User: The target is an acylphosphatase from Bacillaceae, and the binder is a nanobody.
Target sequence: MECWLMKVYGRVQGVGFRYFTQTEALTLNINGWAKNEDDGTVTVYAIGTASSLEAFLTKVETGPPFAKVKKVTVNKQEEWTNPSTFQIR
Starting nanobody sequence: EVQLVESGGGLVQAGESLRLSCAASGSNLSDAQMGWYRQPPGKQREGVAAIISPNLKFYAESVKGRFAISKANAKNTVYLQMNSLRPEDTAVYYCKVKIGRTEYWGQGTQVTVSS

Predicted complex (target, then binder):
């Protein structure tokens, strides 16, 4: 089990990004949360197996249909708590 | 490669309904996001509706409650049911398929709504 903190850049707010991310996370058994930031980015906190997190990253890089994802940065966390589900914040 | 065949456009009166369809063929369609964009006269192309799965659909605010998107997976065909049509819905409607970051576009079908 690993924890990845992702920051998503692009036209990614107001396009259902967090809803898309939550739905994909549930399919891939990823716990965590997604949050819109004041700077226009989306932060995604994701916990799962390494293979599930790689698949999840591919989905985040694609984004929902009306989004334009320019970049996703990934920072692996050394300390983390495992929430029981995937929340929209 | 992905090929798209659109149909169902036409001329209707305000308040009537129309159903657009887009049949897709090619490889990797199981991961495809499919949907519809439109370009009104003199305006930029805008997103209308898109579907990833039966439980993951997206709509423009201006069409919510009036338009419904669905997909027949066995035929790789997406449908846009357009109810309660208004003159401002007049546009060329384009089918789009997105696989990863790659986008494929149809040739467009004209929808004209008269008052």
């Amino acid at each position: 089990m690993e924890c990845w903190l992702m920051k998503v850049y692009g036209r990614v707010q107001g396009v259902g990004f967090r809803y898309f991310t939550q739905t994909e996370a549930l399919t891939l058994n990823i716990n965590g949360w997604a949050k819109n930031e004041d700077d226009g980015t989306v932060t995604v906190y994701a916990i799962g197996t390494a293979s599930s997190l790689e698949a999840f990253l591919t989905k985040v890089e694609t984004g929902p249909p009306f989004a334009k994802v320019k970049k996703v940065t990934v920072n692996k966390q050394e300390e983390w708590t495992n929430p029981s589900t995937f929340q929209i914040r | 490669e992905v090929q798209l065949v659109e149909s169902g456009g036409g001329l209707v009166q305000a308040g009537e309904s129309l159903r657009l369809s887009c049949a897709a063929s090619g490889s990797n369609l199981s991961d495809a996001q499919m949907g519809w964009y439109r370009q009104p006269p003199g305006k930029q192309r805008e997103g209308v509706a898109a579907i990833i799965s039966p439980n993951l659909k997206f709509y423009a605010e201006s069409v919510k409650g009036r338009f419904a998107i669905s997909k027949a997976n066995a035929k790789n065909t997406v449908y846009l049911q357009m109810n309660s049509l208004r003159p401002e819905d007049t546009a060329v409607y384009y089918c789009k398929v997105k696989i990863g970051r790659t986008e494929y576009w149809g040739q467009g079908t004209q929808v004209t709504v008269s008052s």
Every structure and binding effect discussed here is computed from structural models, not measured. Residues are numbered sequentially along each chain. The first variant carries A50G, in CDR2. What does Ala50 do, and what follows from the replacement?

Model: In the starting design, binder Ala50 rests against Pro65 and Phe66 of the target. Trimming it to glycine is predicted to stabilize the complex, so A50G joins the baseline. Gly50 only grazes those two residues, while binder Lys98 gains a hydrogen bond to the backbone of target Pro64. A likely reason is that the smaller residue relieves crowding here.

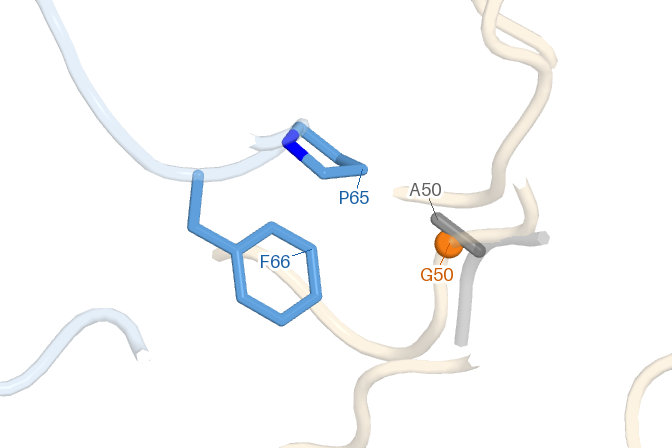
A50G beside target residues Pro65 and Phe66, with the old side chain in gray, the new one in orange and the target in blue. The close-ups each come from a single predicted structure, whose polar contacts are dashed; a bond that most other predictions lack is treated as absent in the text.

User: With Gly50 in place, the next variant has I52V, also in CDR2. What is at stake there?

Model: Binder Ile52 makes nonpolar contact with target Phe20 and Pro65. The shorter valine is predicted to stabilize the complex further, and I52V is carried forward. Val52 still touches both residues, so the contact list does not explain the gain. Valine is one carbon smaller and equally nonpolar, which may suit a tight spot.

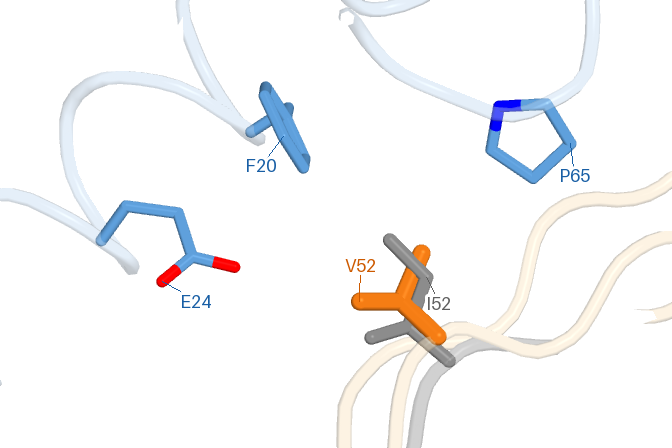
I52V near target residues Phe20, Glu24 and Pro65.

User: Now two CDR2 replacements together: V52L and F58T. What do the old residues hold?

Model: Val52 touches target Phe20 and Pro65. Phe58 has a much wider reach, covering Gly16, Tyr19, Phe20, Pro64 and Pro65. The pair is predicted to destabilize the complex by a large margin, and the baseline stays as it was. The model does not place this variant reliably, so its new contacts cannot be read. Threonine is smaller and more polar than phenylalanine, a plausible source of trouble, but the two replacements are not separated here.

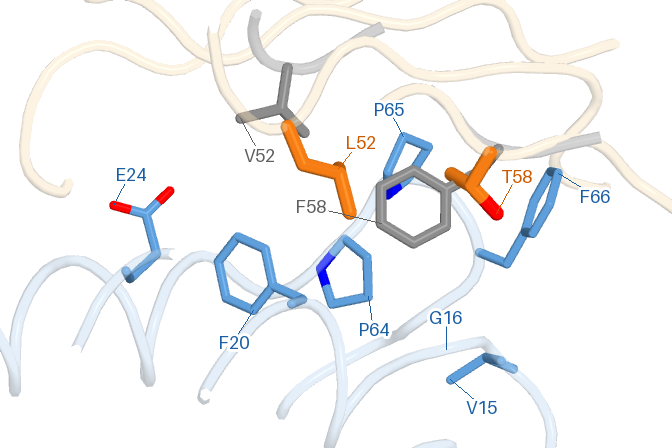
V52L and F58T near target residues Phe20, Pro64, Pro65 and Phe66.

User: What about N55S, a small polar residue for another in CDR2?

Model: In the baseline, binder Asn55 makes only slight contact with target Tyr19. The variant is predicted to leave stability about where it was, and the replacement is not adopted. Ser55 touches Tyr19 just as lightly. Elsewhere, the salt bridge between binder Glu103 and target Lys68 is absent from the model, without a clear predicted cost. With so little contact to begin with, position 55 probably has little influence.

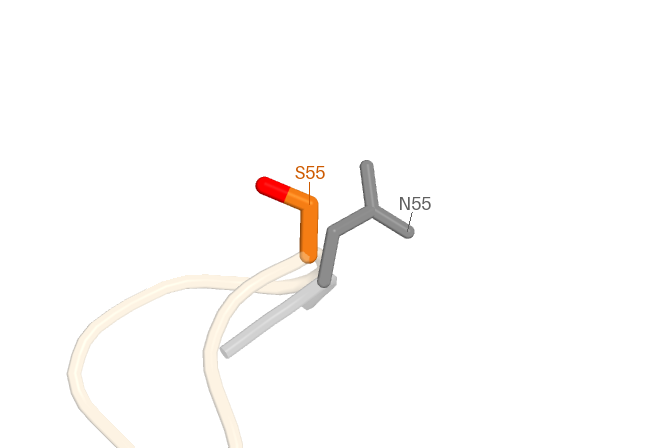
N55S in CDR2, where no target residue is close enough to be drawn.

User: Moving to CDR3, the next variant has R101K, which keeps the positive charge. What does Arg101 touch?

Model: Binder Arg101 lies against target Glu61 and forms a salt bridge with it. Lysine gives no clear predicted change, and the baseline keeps arginine. Lys101 barely reaches Glu61, and the Glu103 to Lys68 salt bridge is again missing. Retaining a positive charge near an acidic residue may be enough to hold the prediction level, even without a close ion pair.

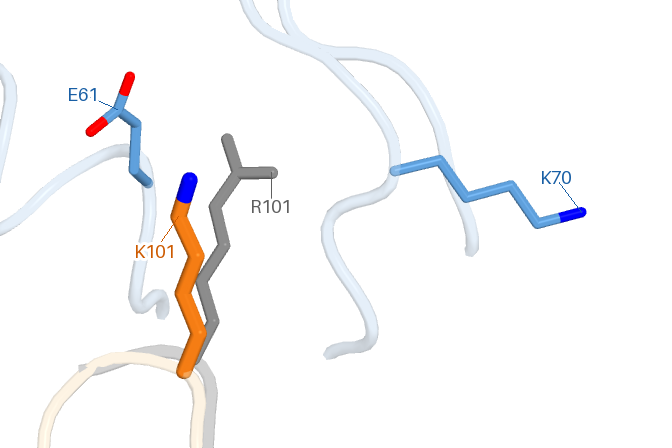
R101K near target residues Glu61 and Lys70.

User: K57I swaps a charged CDR2 residue for a greasy one. Does Lys57 meet the target?

Model: It has no steady contact with the target, and neither does Ile57. The prediction is essentially unchanged, so the baseline stands. Binder Leu56 picks up contact with target Phe20, while Glu103 loses its salt bridge with Lys68. A side chain that doesn't engage the target plausibly has little direct effect on binding.

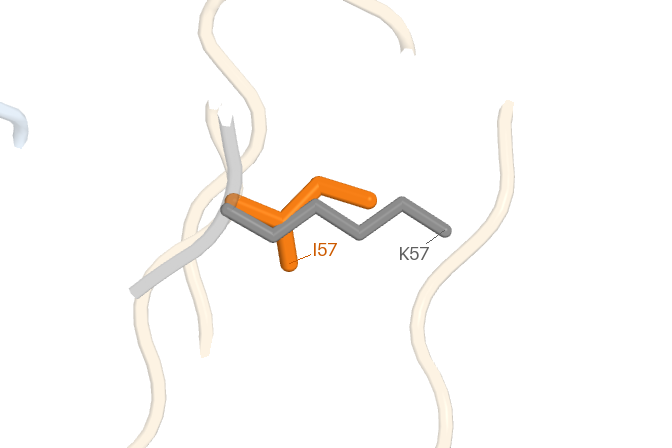
K57I in CDR2, where no target residue is close enough to be drawn.

User: Next is F58L alone, one nonpolar side chain for another. What could change?

Model: In the baseline, Phe58 spans target residues Gly16, Tyr19, Phe20, Pro64 and Pro65. Leucine is predicted to destabilize the complex strongly, and it is rejected. Leu58 keeps only Tyr19 and Pro65, although binder Gln33 gains contact with Pro64. Since leucine is also nonpolar, the likely shortfall is the size and flat aromatic ring of phenylalanine.

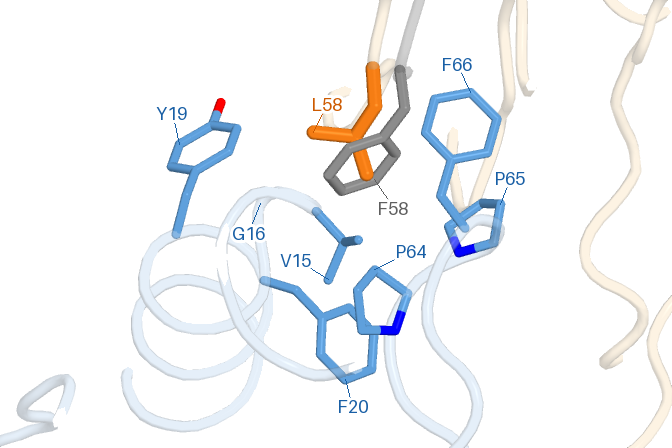
F58L near target residues Gly16, Tyr19, Phe20, Pro64 and Pro65.

User: And the reverse kind of change, L56F, which puts an aromatic ring in CDR2?

Model: Binder Leu56 sits against target Tyr19 and Thr23. Despite adding bulk, the variant is predicted to destabilize the complex, and leucine stays. Phe56 touches Tyr19, Phe20 and Thr23, and Arg101 gains contacts with Val69 and the backbone of Lys70; the Glu103 to Lys68 salt bridge goes. The longer contact list does not account for the result. Crowding by the larger ring is one possibility.

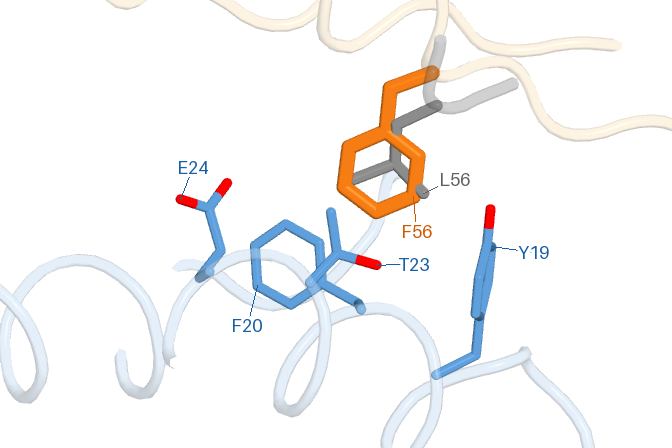
L56F near target residues Tyr19, Phe20 and Thr23.

User: The next variant pairs V52I in CDR2 with R101Y in CDR3. What do those positions contribute?

Model: Val52 contacts target Phe20 and Pro65, and Arg101 pairs with Glu61. Together the replacements are predicted to destabilize the complex severely, so neither is kept. Ile52 retains its contacts. Tyr101 touches Glu61 and Val69, Gln33 reaches Thr62, and the backbone of binder Gly100 hydrogen-bonds to Thr62. Loss of the positive charge at 101 may matter, but this pair cannot settle which replacement does the harm.

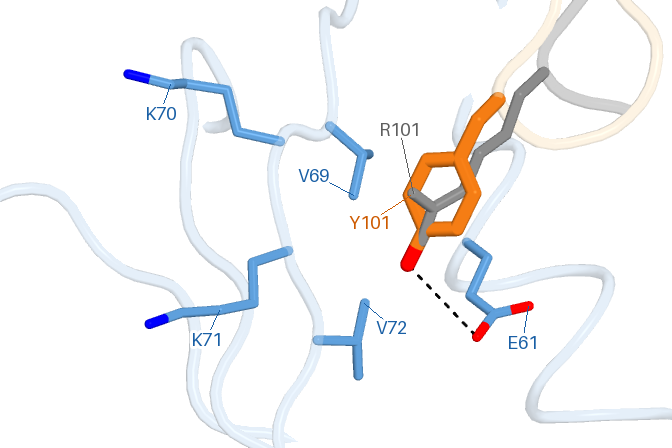
R101Y near target residues Glu61, Val69 and Lys70.

User: Another CDR2 pair: F58G with Y59K. What do Phe58 and Tyr59 do beforehand?

Model: Phe58 makes its broad contact from Gly16 to Pro65, while Tyr59 only brushes target Phe66. A large predicted destabilization follows, and the baseline is unchanged. Gly58 barely meets Pro65 and Phe66, and Lys59 still only brushes Phe66. Binder Tyr37 and Lys96 lose their hydrogen bonds to the backbone of Pro65. Binder Asp31 gains a salt bridge with the target's Lys59, and Gln33 a hydrogen bond to the backbone of Pro64. Removing the ring at 58 is the likelier problem, though Y59K is not tested alone.

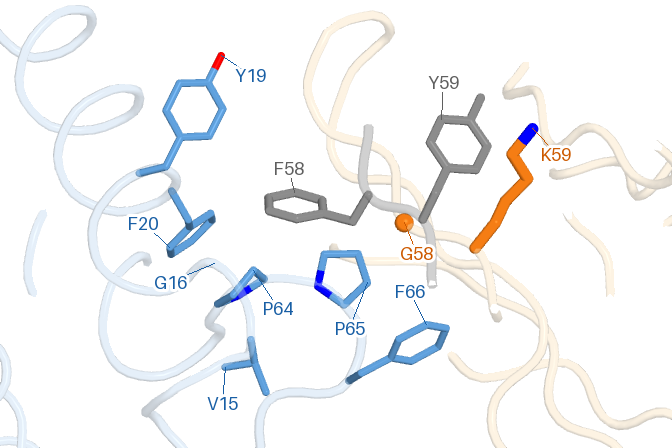
F58G and Y59K near target residues Gly16, Tyr19, Phe20, Pro65 and Phe66.

User: Then N28D in CDR1 comes with G100Y in CDR3. Do the old residues touch anything?

Model: Asn28 has no steady contact, and Gly100 barely meets target Thr62. This variant is predicted to stabilize the complex, and both replacements enter the baseline. Tyr100 covers Thr58 and Glu61 and hydrogen-bonds to Glu61; Asp28 still touches nothing. Leu56 also gains Phe20, and Arg101 a hydrogen bond to the backbone of Lys70. The new tyrosine offers an evident source of contact, but the share owed to N28D is unknown.

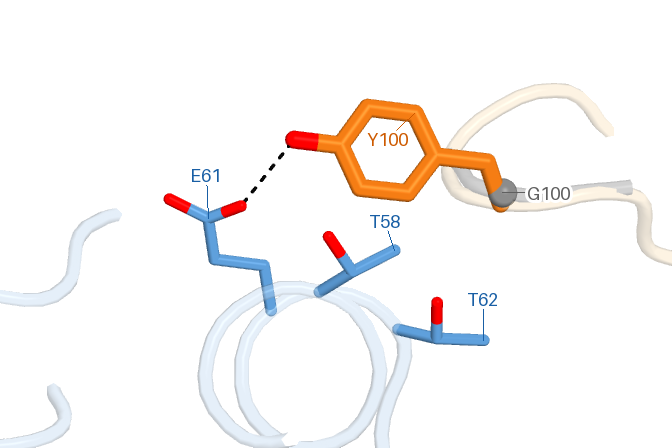
G100Y near target residues Thr58, Glu61 and Thr62.

User: With Tyr100 present, R101Y is tried on its own. What is Arg101 doing now?

Model: Its side chain hydrogen-bonds to the backbone of target Val69 and Lys70. Tyrosine is predicted to destabilize the complex by a wide margin, and arginine remains. Tyr101 instead lies against Glu61 and Val69, while Gln33 gains Thr62. The new contacts evidently do not compensate in the prediction. Loss of the positive charge is a reasonable explanation, consistent with lysine having been tolerated earlier.

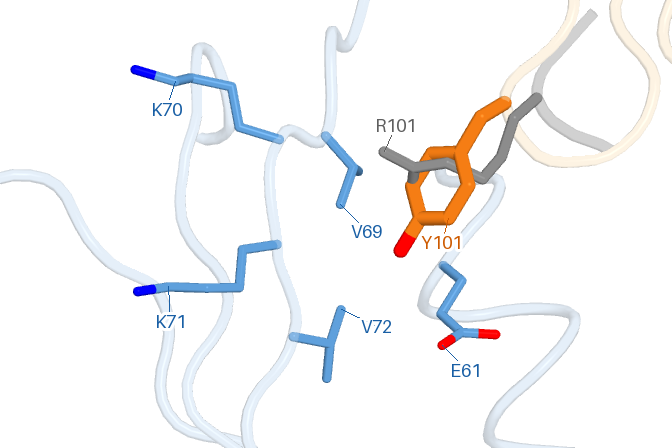
R101Y near target residues Glu61, Val69 and Lys70.

User: L56Y adds both a ring and a hydroxyl in CDR2. What does Leu56 touch at this stage?

Model: It contacts target Tyr19, Phe20 and Thr23. The replacement is expected to destabilize the complex greatly, so Leu56 stays. Tyr56 keeps all three contacts and adds a hydrogen bond to the backbone of Phe20, and Gln33 gains Pro64. The contacts therefore do not explain the loss. As with phenylalanine, excess size is a possible cause.

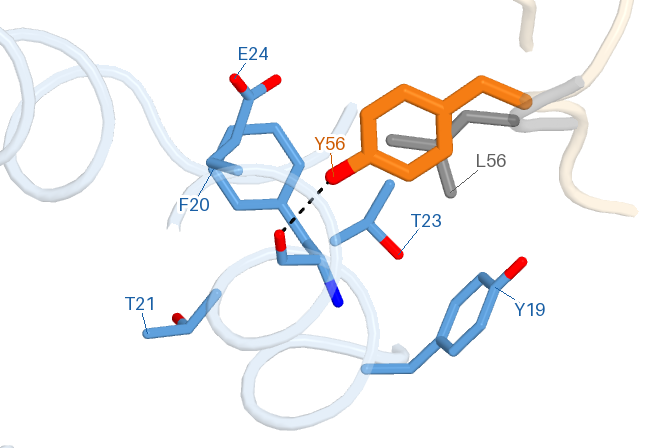
L56Y near target residues Tyr19, Phe20 and Thr23.

User: What happens with I51V in CDR2 and Y100L in CDR3?

Model: Ile51 barely meets Pro65, whereas Tyr100 covers Thr58 and Glu61 and hydrogen-bonds to Glu61. The combination is predicted to destabilize the complex, and the baseline holds. Val51 is as peripheral as before. Leu100 only grazes Thr58 and Thr62, and Arg101 loses its hydrogen bond to the backbone of Lys70. Leucine cannot replace tyrosine's polar hydroxyl, which may contribute, though the pair leaves the cause shared.

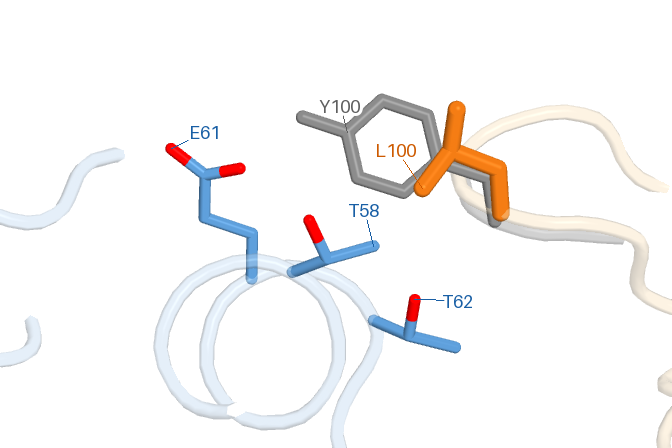
Y100L near target residues Thr58, Glu61 and Thr62.

User: Two CDR3 lysines change next: K96W and K98S. What do they hold?

Model: Lys96 hydrogen-bonds to the backbone of target Pro65. Lys98 does the same with Thr62, Pro64 and Ala67, and also lies against Thr62. Replacing both is predicted to destabilize the complex, and both lysines are retained. Trp96 rests on Pro65, but Ser98 has no steady contact; Tyr100 no longer lies against Glu61, and Arg101 loses the backbone of Lys70. Serine is probably too short to do the work of Lys98, though K96W may share the blame.

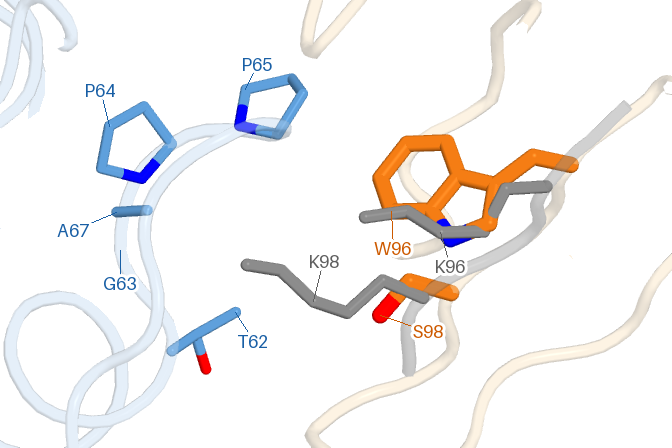
K96W and K98S near target residues Thr62, Pro64, Pro65 and Ala67.

User: How about D31Y in CDR1 with Y100K in CDR3, placing a positive charge near Glu61?

Model: Asp31 barely touches the target's Lys59, while Tyr100 has its contacts with Thr58 and Glu61. This variant too is predicted to destabilize the complex, and it is set aside. Lys100 forms a salt bridge with Glu61, its backbone hydrogen-bonds to Thr62, and Gln33 gains Thr62. Tyr31 still barely touches Lys59. Charge pairing may not make up for the lost aromatic ring, but D31Y clouds the comparison.

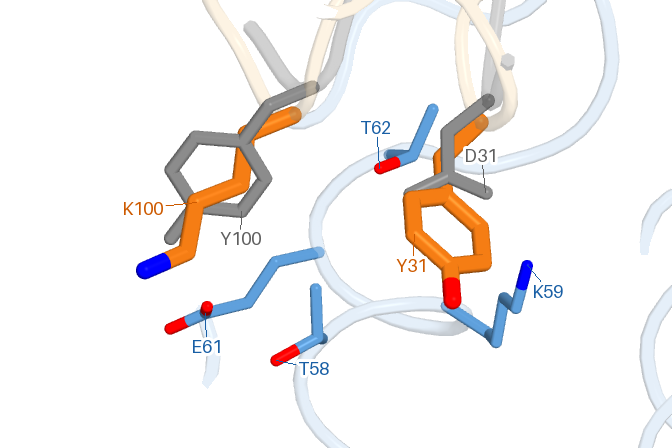
D31Y and Y100K near target residues Thr58, Lys59, Glu61 and Thr62.

User: G50N and K96R come together next. What is there to lose?

Model: Gly50 only grazes Pro65 and Phe66, and Lys96 hydrogen-bonds to the backbone of Pro65. The pair is predicted to destabilize the complex, so the baseline remains. Asn50 presses on Pro65, and Arg96 keeps its hydrogen bond. However, Val52 loses Phe20, and Lys98 loses the backbones of Pro64 and Ala67. Added bulk at 50 could be disturbing its neighbors, though K96R is not ruled out.

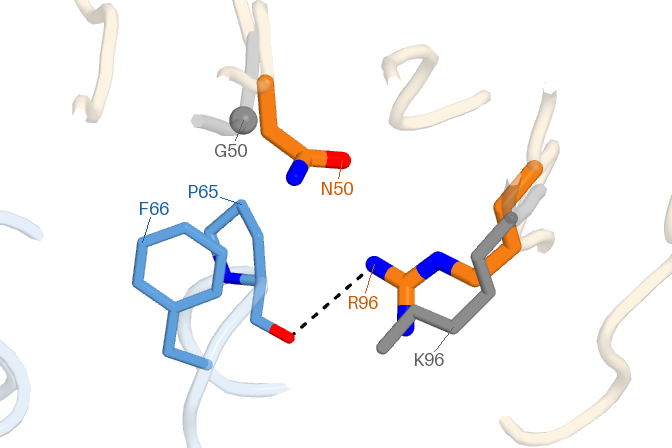
G50N and K96R near target residues Pro65 and Phe66.

User: G50L tests a larger nonpolar side chain at that position alone. What results?

Model: Gly50 starts with only its light touch on Pro65 and Phe66. Leucine is predicted to destabilize the complex drastically, and glycine stays. No trustworthy placement emerges from the model, so new contacts cannot be described. The result fits the idea that this spot has little room for a side chain.

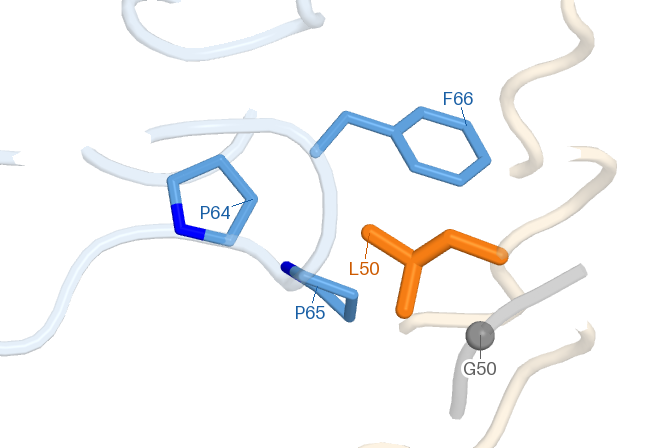
G50L near target residues Pro64, Pro65 and Phe66.

User: And G50A with Y100G, which returns both positions to their starting residues?

Model: Gly50 grazes Pro65 and Phe66; Tyr100 contacts Thr58 and Glu61, with a hydrogen bond to the latter. Reversing both is predicted to destabilize the complex, and the baseline is kept. Ala50 regains Pro65 and Phe66, and Phe58 gains Phe66, but Gly100 barely meets Thr62. Losing tyrosine's side chain is a likely contributor, with the share of G50A unresolved.

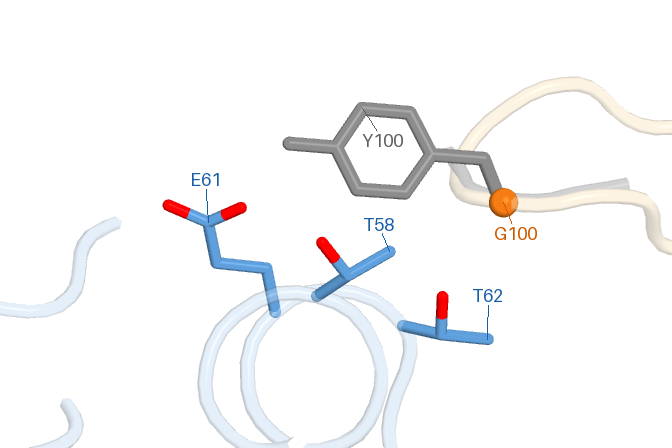
Y100G near target residues Thr58, Glu61 and Thr62.

User: Which design ends up best, and how does it differ from the start?

Model: The best is the baseline carrying N28D, A50G, I52V and G100Y, predicted to be far more stable in complex than the starting design.
Final nanobody sequence: EVQLVESGGGLVQAGESLRLSCAASGSDLSDAQMGWYRQPPGKQREGVAGIVSPNLKFYAESVKGRFAISKANAKNTVYLQMNSLRPEDTAVYYCKVKIYRTEYWGQGTQVTVSS

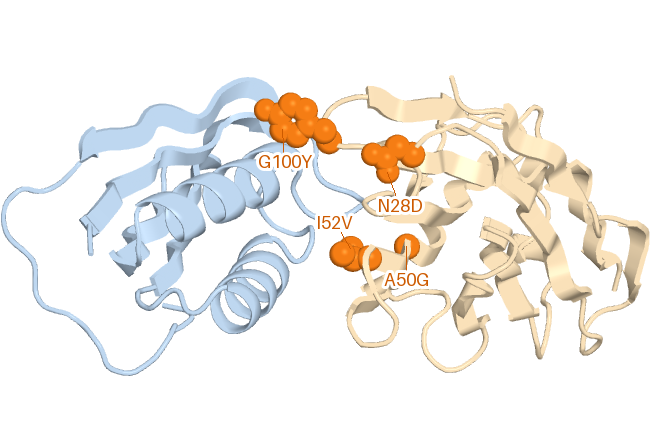
The whole final complex, with the target in pale blue, the nanobody in pale orange and the side chains that differ from the start as orange spheres.

User: So what does this target want from a binder?

Model: The predictions favor a large aromatic at 58, where phenylalanine spans Gly16, Tyr19, Phe20, Pro64 and Pro65; every variant that replaces it fares far worse. Beside it, they favor leucine at 56 over phenylalanine or tyrosine, and a compact nonpolar residue at 52, where valine improves on isoleucine. Position 50 favors glycine: leucine alone is strongly disfavored, and the evidence against asparagine and alanine comes from pairs.

In CDR3, position 101 wants a positive charge, with arginine or lysine accepted and tyrosine strongly disfavored. Tyrosine looks best at 100, near Thr58 and Glu61, though every test there includes a second replacement. Lysines at 96 and 98 reach backbone groups from Thr62 to Ala67 and seem worth keeping, again on paired evidence only.

Avoid bulk at 50 and 56, and avoid shrinking the ring at 58. Don't judge a variant by its number of contacts: several gain some and are still predicted to bind worse. Positions 55 and 57 look permissive in the single replacements tried.